# A nanobody against a Vibrio glycosyltransferase 2-like protein

An isoleucine, set in a loop just past a lysine-bearing helix, was the landmark of this site. The target was a glycosyltransferase 2-like domain-containing protein from Vibrio, possibly a single domain of it, and the binder was a nanobody. All structures and outcomes here were computed rather than measured, and real binding may differ.

Target sequence: MKEILDDVVVALFTYNQDKYTKESILSIFNQTVWPRKLMIFDDGSSDCTEDVIKDTLKDKPIGLDVEVEISLKNSGLATQINKLRGKFSQTLIITQHCDDIAVPTRIEEQYRVWKSEQKPTLILSQFDYIDEDSNFVSP

Starting nanobody: EVQLVESGGGLVQTGGSLRLSCTASGSIFSFNQMGWYRQVPGTQYELVAGIKSGGSTKYEDSVKGRFTISRDNAKNTLYLQMNSLKPEDTGMYYCAGLLLGTFKDSWGQGTQVTVSS

Structure prediction before any mutation:
């Protein structure tokens, strides 16, 4: 069982991506270290994305905590990210889109940098850094 | 709510054998996969052996050829046959399963295995 980082959460966002969502989820299972929790947010998909999520989770490694939230309708990425606001303190939050595949060391490397800088709660994304109050922070 | 209870641990000499049992309080069909995990003192938990609902198995390299995972669905029981035991096999052994539907883990409380020189 891999090392679990108690102060790391991964948030994976999906919308109408039934072709890519499996590989994106598996890339988190295959990290060198695990987050305390993998949260999967589906923004009201109308294709097979929900079924792909459930089928992929049949292979979830024991010891990795996963939470899934399926929205009734699409509300947009900003609304989905706002669901993280205020939920965590002193936590590194790594966001991933369902069409992205994380390199095996992504979590371990991001965690090392975050710890070395002694930052409070920080949300890392492919686009922007967001603090625990949902303010954008320049890298 | 499905509870897992391990039994069959104990003290055994090097080269000996033990059979661990894990009985589910509900239907074993509640799990999509099950396995045996051990914590060796000073280390993290490691998968010893796993079995999926379809019957496919996998083993940690250091136990391959010595340990055998099996289940009896009619008895709601998962087994670990441990042969040719070594002092390095000493540890707390846990039964665990991935619950179907919620994808949450269920864990037993563990059974101690001690292998003497």
């Amino acid at each position: 069982m891999k090392e679990i980082l108690d102060d790391v959460v991964v948030a994976l966002f999906t919308y109408n991506q039934d072709k890519y969502t499996k590989e994106s989820i598996l890339s988190i299972f295959n990290q060198t270290v695990w987050p305390r929790k993998l949260m999967i947010f589906d923004d009201g998909s109308s294709d097979c994305t929900e079924d792909v999520i459930k089928d992929t989770l049949k292979d979830k490694p024991i010891g990795l905590d996963v939470e899934v939230e399926i929205s009734l309708k699409n509300s947009g990425l900003a609304t989905q990210i706002n669901k993280l606001r205020g939920k965590f303190s002193q936590t590194l939050i790594i966001t991933q889109h369902c069409d992205d595949i994380a390199v095996p060391t992504r979590i371990e490397e991001q965690y090392r940098v975050w710890k070395s800088e002694q930052k409070p709660t920080l949300i890392l994304s492919q686009f922007d850094y967001i603090d625990e109050d949902s303010n954008f922070v320049s890298p | 709510e499905v509870q897992l209870v391990e039994s069959g641990g104990g003290l055994v000499q090097t080269g000996g054998s033990l059979r661990l049992s894990c009985t589910a309080s509900g239907s074993i069909f509640s799990f999509n996969q099950m396995g045996w995990y051990r914590q060796v003192p000073g280390t993290q938990y490691e998968l010893v052996a796993g079995i999926k609902s379809g019957g496919s198995t996998k083993y940690e390299d250091s136990v391959k050829g010595r340990f055998t995972i099996s289940r009896d669905n009619a008895k709601n029981t998962l087994y670990l046959q441990m042969n040719s035991l070594k002092p390095e096999d000493t540890g707390m052994y846990y039964c665990a399963g991935l619950l179907l539907g919620t994808f949450k883990d269920s864990w037993g409380q563990g059974t101690q295995v001690t292998v003497s020189s």

Numbering runs sequentially along each chain, with no antibody scheme. Residues belong to the binder unless identified as the target's. At the start, Tyr37, Ala96, Asp105 and Trp107 surrounded that isoleucine, target Ile62, while Phe103 lay against the helix. Each candidate was compared with the reference, the best design up to that point.

## CDR3 along the target's helix and loop

With Leu98 to Met and Leu99 to Asn in place in CDR3, the target was predicted to be engaged better than by the starting design. Leucine at 98 had rested on target Lys58 and Lys60; methionine kept both and reached Ile62, perhaps through its longer, flexible chain. Position 99 made no steady contact either way, and Gln33 lost a hydrogen bond to the target's Lys58 backbone. Neither mutation could be credited alone, and both entered the reference.

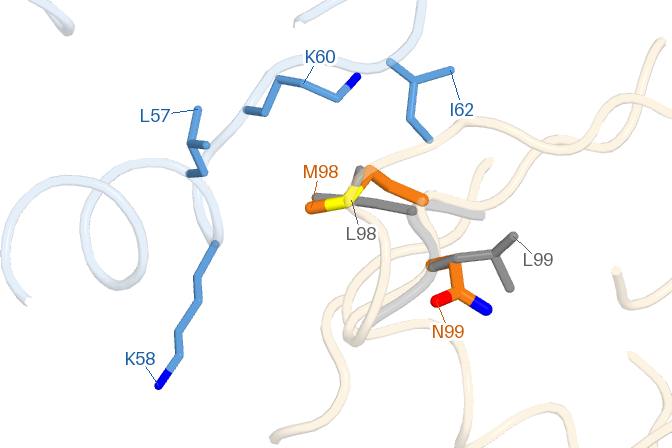
Leu98 to Met and Leu99 to Asn near target Leu57, Lys58, Lys60 and Ile62, with old side chains gray, new ones orange and target residues blue. Throughout, dashed lines are the polar contacts of just the one model drawn; the text follows the consensus of the predictions, so the two can differ.

Predicted affinity after Asn32 to Asp in CDR1, with Gly97 to Leu and Asp105 to Leu in CDR3, stood far below that of the reference. No reliable pose emerged. Asn32 had bonded to the target's Lys58 backbone, and Gly97 had grazed its Ile62. Asp105 had done three jobs on the target: a salt bridge to Lys60, packing on Ile62 and a hydrogen bond to the Gly63 backbone. Leucine could supply neither polar interaction.

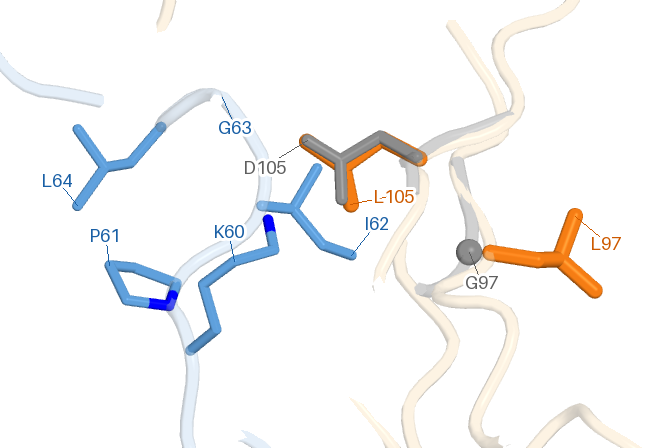
Asp105 to Leu and Gly97 to Leu, overlaid on the reference pose beside target Lys60, Ile62 and Gly63.

Due to Ala96 to Gly, Gly97 to Phe and Asp105 to Ser, the modelled interaction was severely undermined. The binder again lacked a dependable placement. Glycine removed the methyl group that had met target Ile62, phenylalanine added bulk nearby, and serine lacked the charge for target Lys60. Any of these could have contributed.

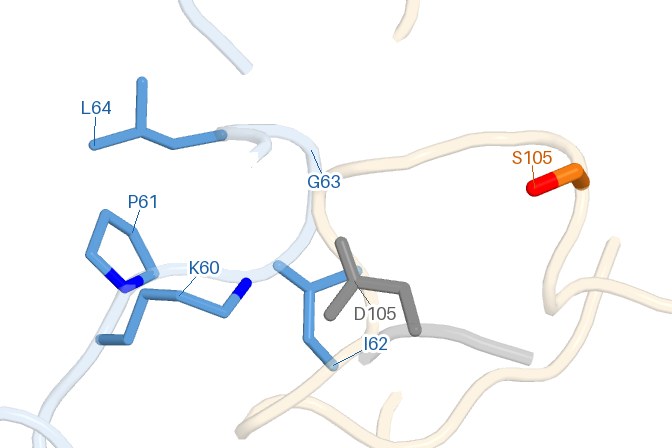
Asp105 to Ser, overlaid on the reference pose beside target Lys60, Ile62 and Gly63.

If Ala96 to Trp, Met98 to Trp and Leu100 to Tyr were built into CDR3, the prediction ran, the target would find an essentially unchanged partner. The pose, however, differed. Trp96 only brushed target Lys60, and Trp98 lay on target Leu57 and Lys60, so both positions left Ile62. Tyr100 covered target Lys54, Leu57 and Lys58, where leucine had merely skimmed Lys58. Added helix contact may have offset lost loop contact. The reference stayed.

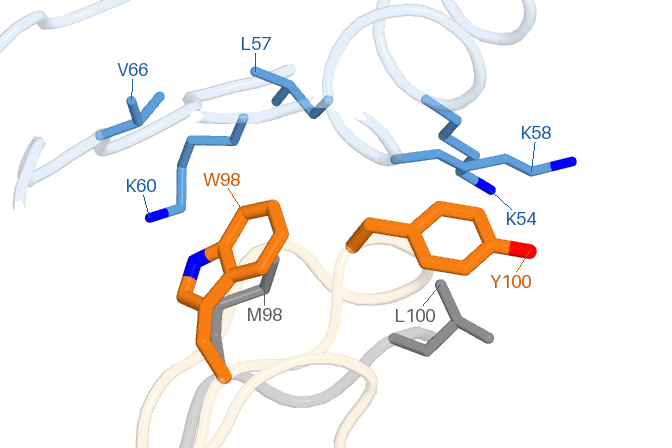
Met98 to Trp and Leu100 to Tyr near target Lys54, Leu57, Lys58 and Lys60, with the old binder overlaid on the new pose.

Given Met98 to Ile alone, the candidate was expected to fall far short of the reference in binding. Methionine had spanned target Lys58, Lys60 and Ile62, whereas isoleucine yielded no trustworthy pose. Both are hydrophobic, so shape was the likelier cause: isoleucine branches right beside the backbone, unlike methionine or the original leucine.

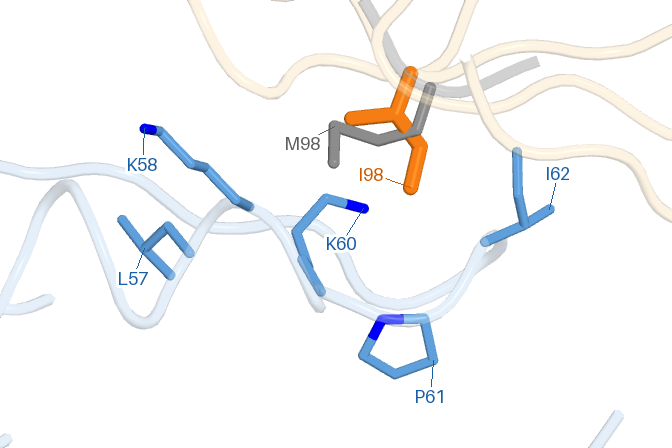
Met98 to Ile near target Leu57, Lys58, Lys60 and Ile62.

Next came Ala96 to Thr with Asp105 to Phe, and the predicted call was sharply reduced binding. Both original residues had touched target Ile62, and their replacements could not be placed with confidence. Phenylalanine offered nonpolar surface, but no charge for target Lys60 and no hydrogen-bond acceptor for the Gly63 backbone.

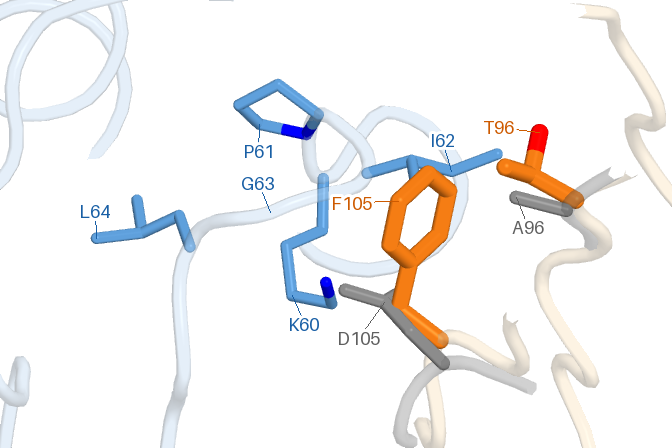
Asp105 to Phe and Ala96 to Thr, overlaid on the reference pose beside target Lys60, Ile62 and Gly63.

## CDR1 and CDR3 around target Asp59 and Lys60

With Met34 to Arg in CDR1 and Asn99 to Asp and Gly101 to Glu in CDR3, the target was engaged better than by the reference, according to the prediction. Met34 had made no steady contact. Arginine reached target Ile62 and hydrogen-bonded to the Lys60 backbone, despite that lysine's like charge. Asn32, Gln33 and CDR2's Ser53 gained contacts with target Asp59, while the first two lost bonds to the target backbone. Positions 99 and 101 stayed out of contact, though their new charges may have suited this lysine-rich surface. All three mutations were carried forward, their separate effects unresolved.

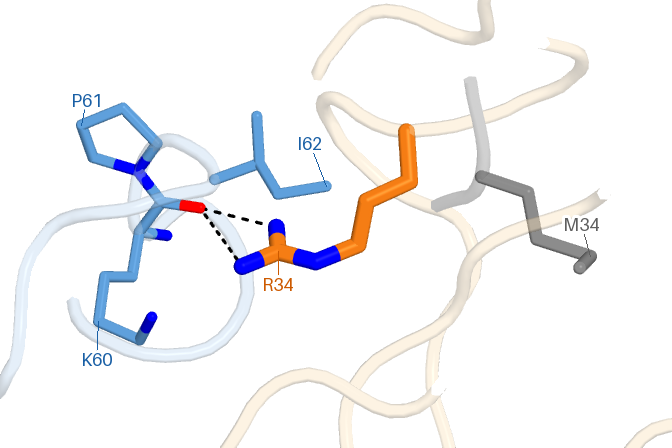
Met34 to Arg beside target Lys60, Pro61 and Ile62.

Computed affinity after Met98 to Val stood far below that of the reference. Methionine had packed on target Lys58 and Lys60, but valine barely reached them or Leu57. Ser53 lost its packing on target Asp59, and Phe103 its backbone bond to target Lys60. Like isoleucine, valine branches early, again suggesting a need for reach and flexibility.

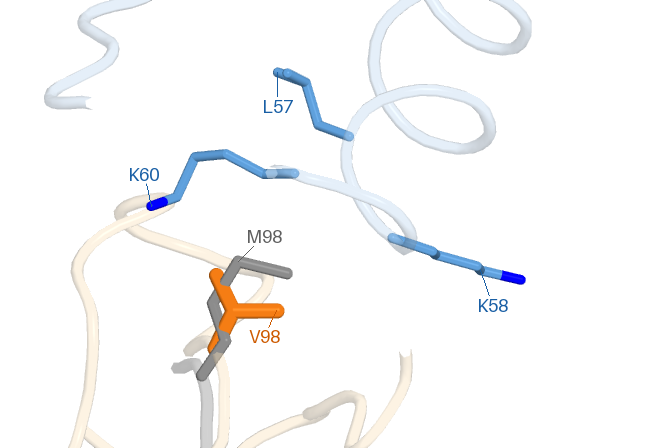
Met98 to Val near target Leu57, Lys58 and Lys60.

Due to Asn32 to Gly, Gln33 to Asn and Lys104 to Arg, the predicted interaction was undermined. Gly32 gave up a hydrogen bond to target Asp59, and Arg104 did not retain the CDR3 lysine's salt bridge to target Asp65. Asn33 bonded to the target backbone at Asp59 and Lys60 and packed on Ile62, while Arg34 lost its hold on Lys60 and Ile62. One residue seemed to have displaced its neighbour.

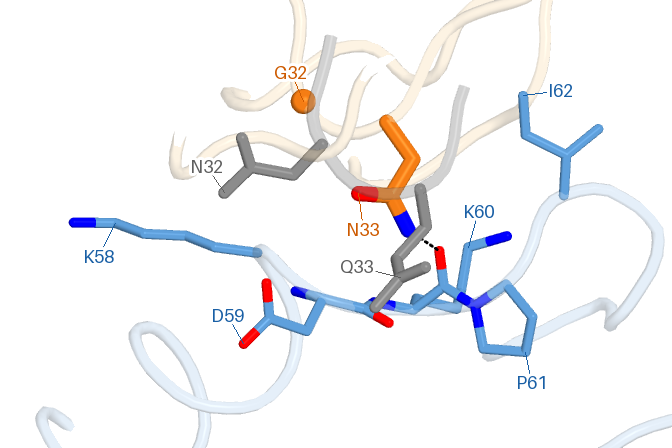
Gln33 to Asn and Asn32 to Gly near target Lys58, Asp59, Lys60 and Ile62.

If Asp105 to Ser were introduced by itself, the target was expected to find a much looser partner. No credible pose remained. Serine can form hydrogen bonds, but it is shorter and neutral, so the aspartate's pairing with target Lys60 and its reach to the Gly63 backbone probably mattered. Here the loss could be assigned to position 105 alone.

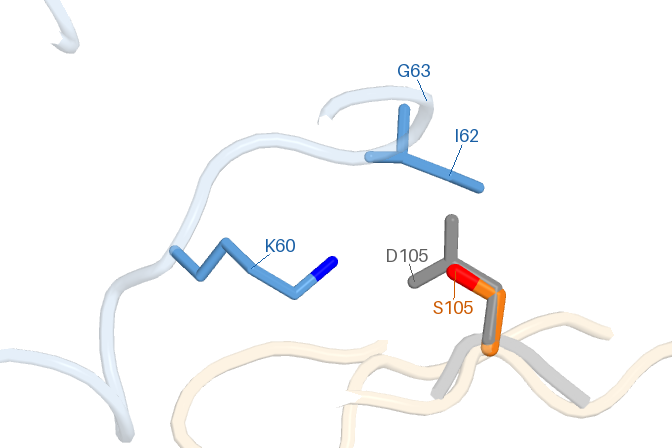
Asp105 to Ser, overlaid on the reference pose beside target Lys60, Ile62 and Gly63.

Given Phe29 to Ser in CDR1, the candidate was expected to surpass the reference in binding. Neither residue touched the target steadily, so direct contacts did not explain the gain. Elsewhere, Arg34 added packing on target Asp59 and escaped the nearby charge of Lys60, and framework Tyr45 engaged target Met1, while Asn32 and Gln33 let go of Asp59. An indirect adjustment of CDR1 was plausible. This became the reference.

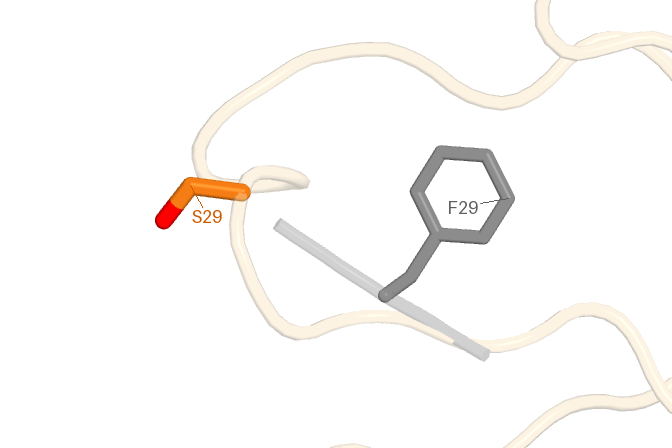
Phe29 to Ser, with the old binder overlaid on the new pose and no target residue near enough to draw.

## The wider CDR surface

Arg34 to Met with Phe103 to His drew a prediction of greatly reduced binding. Met34 kept none of arginine's contacts with target Asp59, Lys60 and Ile62, and Ser53 lost its hydrogen bonds to Asp59. Phenylalanine had covered target Lys54, Leu57 and Val68; the smaller, more polar histidine met only Leu57 and Lys60. New bonds from Asn32 and Gln33 to the target backbone apparently did not compensate.

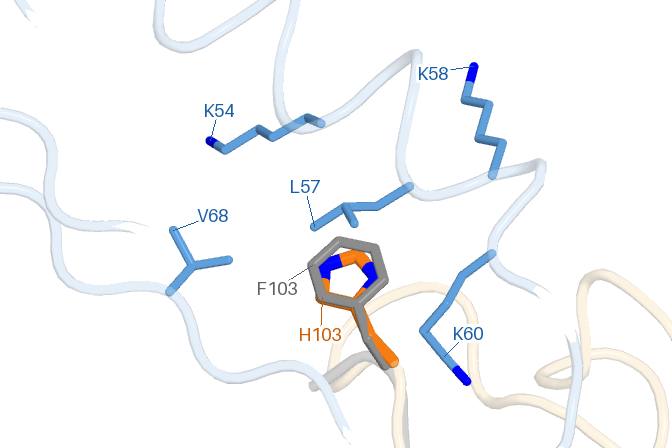
Phe103 to His among target Lys54, Leu57, Lys58, Lys60 and Val68.

With Met98 to Val and Asp105 to Leu in place, the modelled target was engaged far worse than by the reference. No convincing pose was found. Both original side chains had met target Lys60, one by packing and one by charge, so that lysine probably lost two partners together.

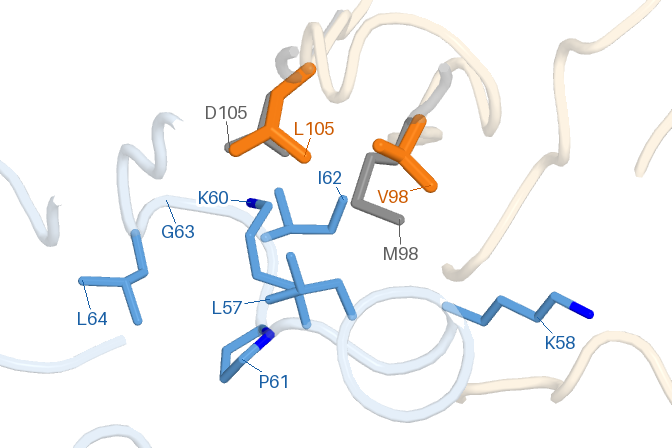
Asp105 to Leu and Met98 to Val, overlaid on the reference pose near target Lys58, Lys60, Ile62 and Gly63.

Expected affinity after Ala96 to Lys, Leu100 to Met and Asp105 to Gly stood far below that of the reference. The binder's placement became uncertain. Ala96 had packed on target Ile62, and Leu100 on target Lys58. Removing the acid at 105 might alone have sufficed, though adding a positive charge near target Lys60 could also have hurt.

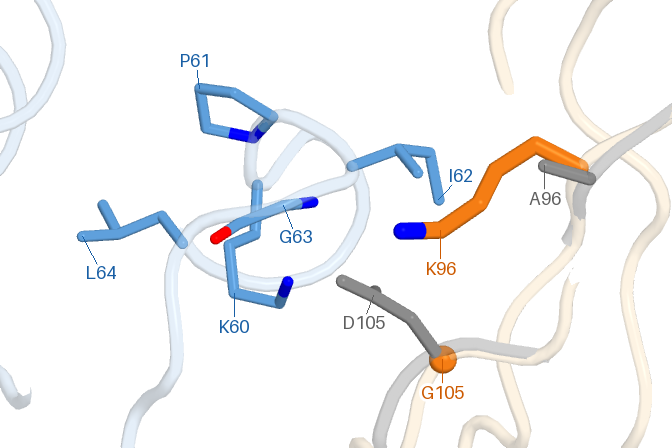
Asp105 to Gly and Ala96 to Lys, overlaid on the reference pose beside target Lys60, Ile62 and Gly63.

Due to Arg34 to Met, Met98 to Pro and Leu100 to Trp, the computed interaction was badly weakened. Position 34 again lost contact, along with Ser53's bonds to target Asp59, although Asn32 and Gln33 bonded there instead. Short, rigid Pro98 kept target Lys60 but lost Lys58. Trp100, for all its size, packed only on target Lys58, as leucine had.

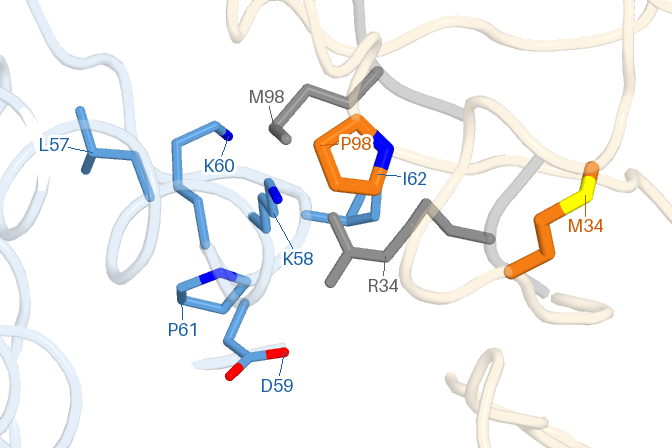
Met98 to Pro and Arg34 to Met near target Lys58, Asp59, Lys60 and Ile62.

If Thr102 to Leu were made in CDR3, the target was predicted to find a far looser partner. Threonine had only grazed target Val66, leucine made no steady contact, and the pose changed. So small a lost contact hardly explained the result; threonine may have helped shape the loop.

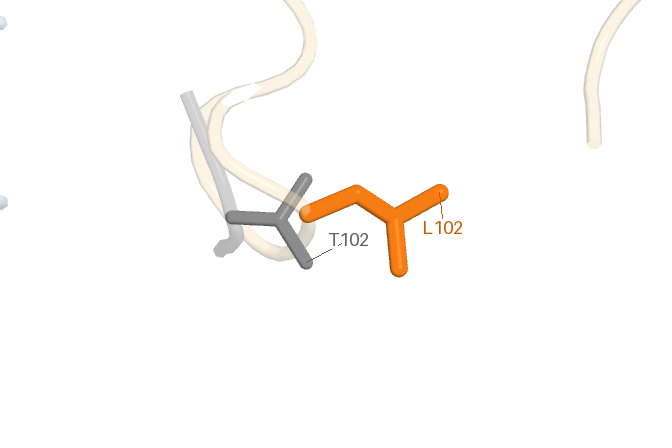
Thr102 to Leu, with the old binder overlaid on the new pose and no target residue near enough to draw.

Given Arg34 to Glu alone, the candidate was expected to trail the reference by a wide margin in binding. Glutamate made no steady contact: it could not donate arginine's hydrogen bond to the target's Lys60 backbone, and target Asp59 may have repelled it. Ser53's bonds to Asp59 vanished too. CDR2's Lys52 gained a salt bridge to that aspartate, apparently too little in exchange.

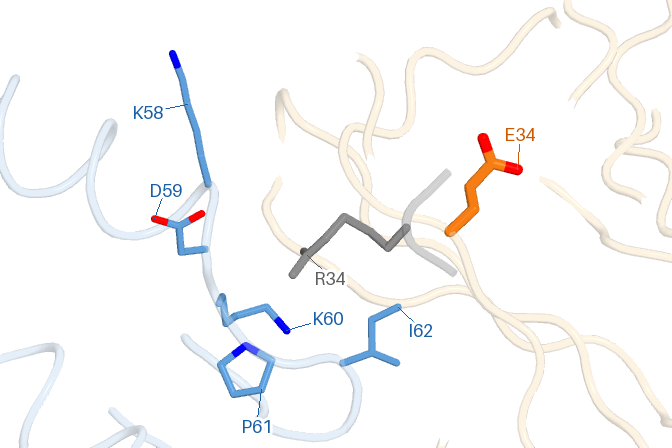
Arg34 to Glu near target Lys58, Asp59, Lys60 and Ile62.

For Ala96 to Ile with Met98 to Phe, the predicted call was much weaker binding. Ile96 still packed on target Ile62, Phe98 added target Leu57 to Lys58 and Lys60, and Asn32 gained a bond to the target's Lys58 backbone. These contacts did not account for the loss, though the bulkier pair may have fitted with strain.

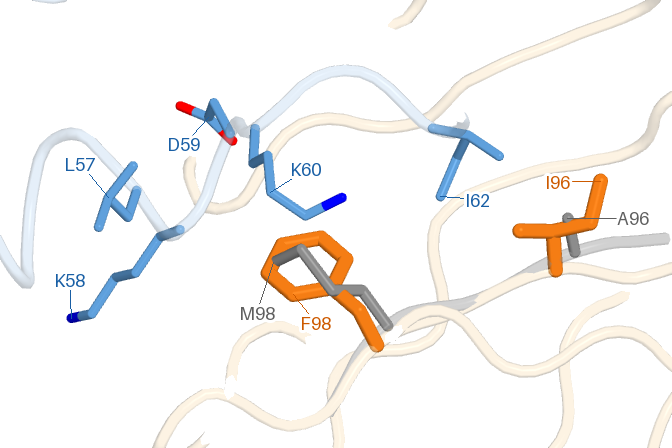
Met98 to Phe and Ala96 to Ile near target Leu57, Lys58, Lys60 and Ile62.

## The whole interface

The best design was the reference established by Phe29 to Ser, which also carried Met34 to Arg, Leu98 to Met, Leu99 to Asp and Gly101 to Glu. It was predicted to bind far better than the start, with a confidently modelled interface.

Final nanobody: EVQLVESGGGLVQTGGSLRLSCTASGSISSFNQRGWYRQVPGTQYELVAGIKSGGSTKYEDSVKGRFTISRDNAKNTLYLQMNSLKPEDTGMYYCAGMDLETFKDSWGQGTQVTVSS

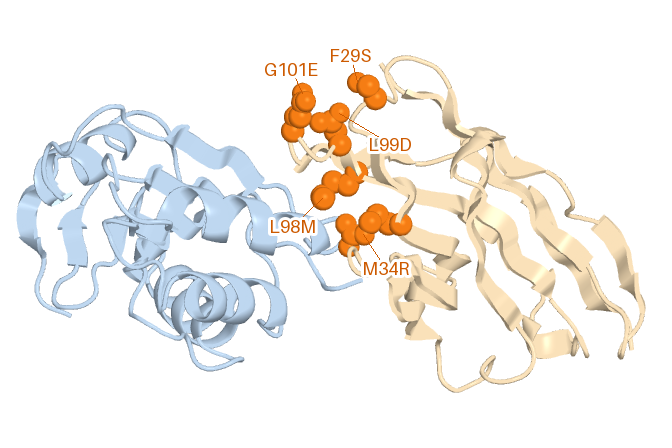
The final complex, with the target pale blue, the binder pale orange and side chains that differ from the start as orange spheres.

The predictions favored a binder that enclosed target Ile62 with Tyr37, Ala96 and Trp107, while Tyr45 held target Met1. They favored aspartate at 105, pairing with target Lys60 and bonding to the Gly63 backbone, and arginine at 34, bonding to the Lys60 backbone as Ser53 held target Asp59. Along the helix, they favored flexible methionine at 98, with Leu100 on target Lys58 and Phe103 over target Lys54, Leu57 and Val68. Away from direct contact, serine at 29 was preferred to phenylalanine.

The changes to avoid, on these predictions, were removing the acid at 105, early branching at 98, an acid at 34 and leucine at 102. Extra bulk at 96 and 98, tried only in combinations, never improved predicted binding.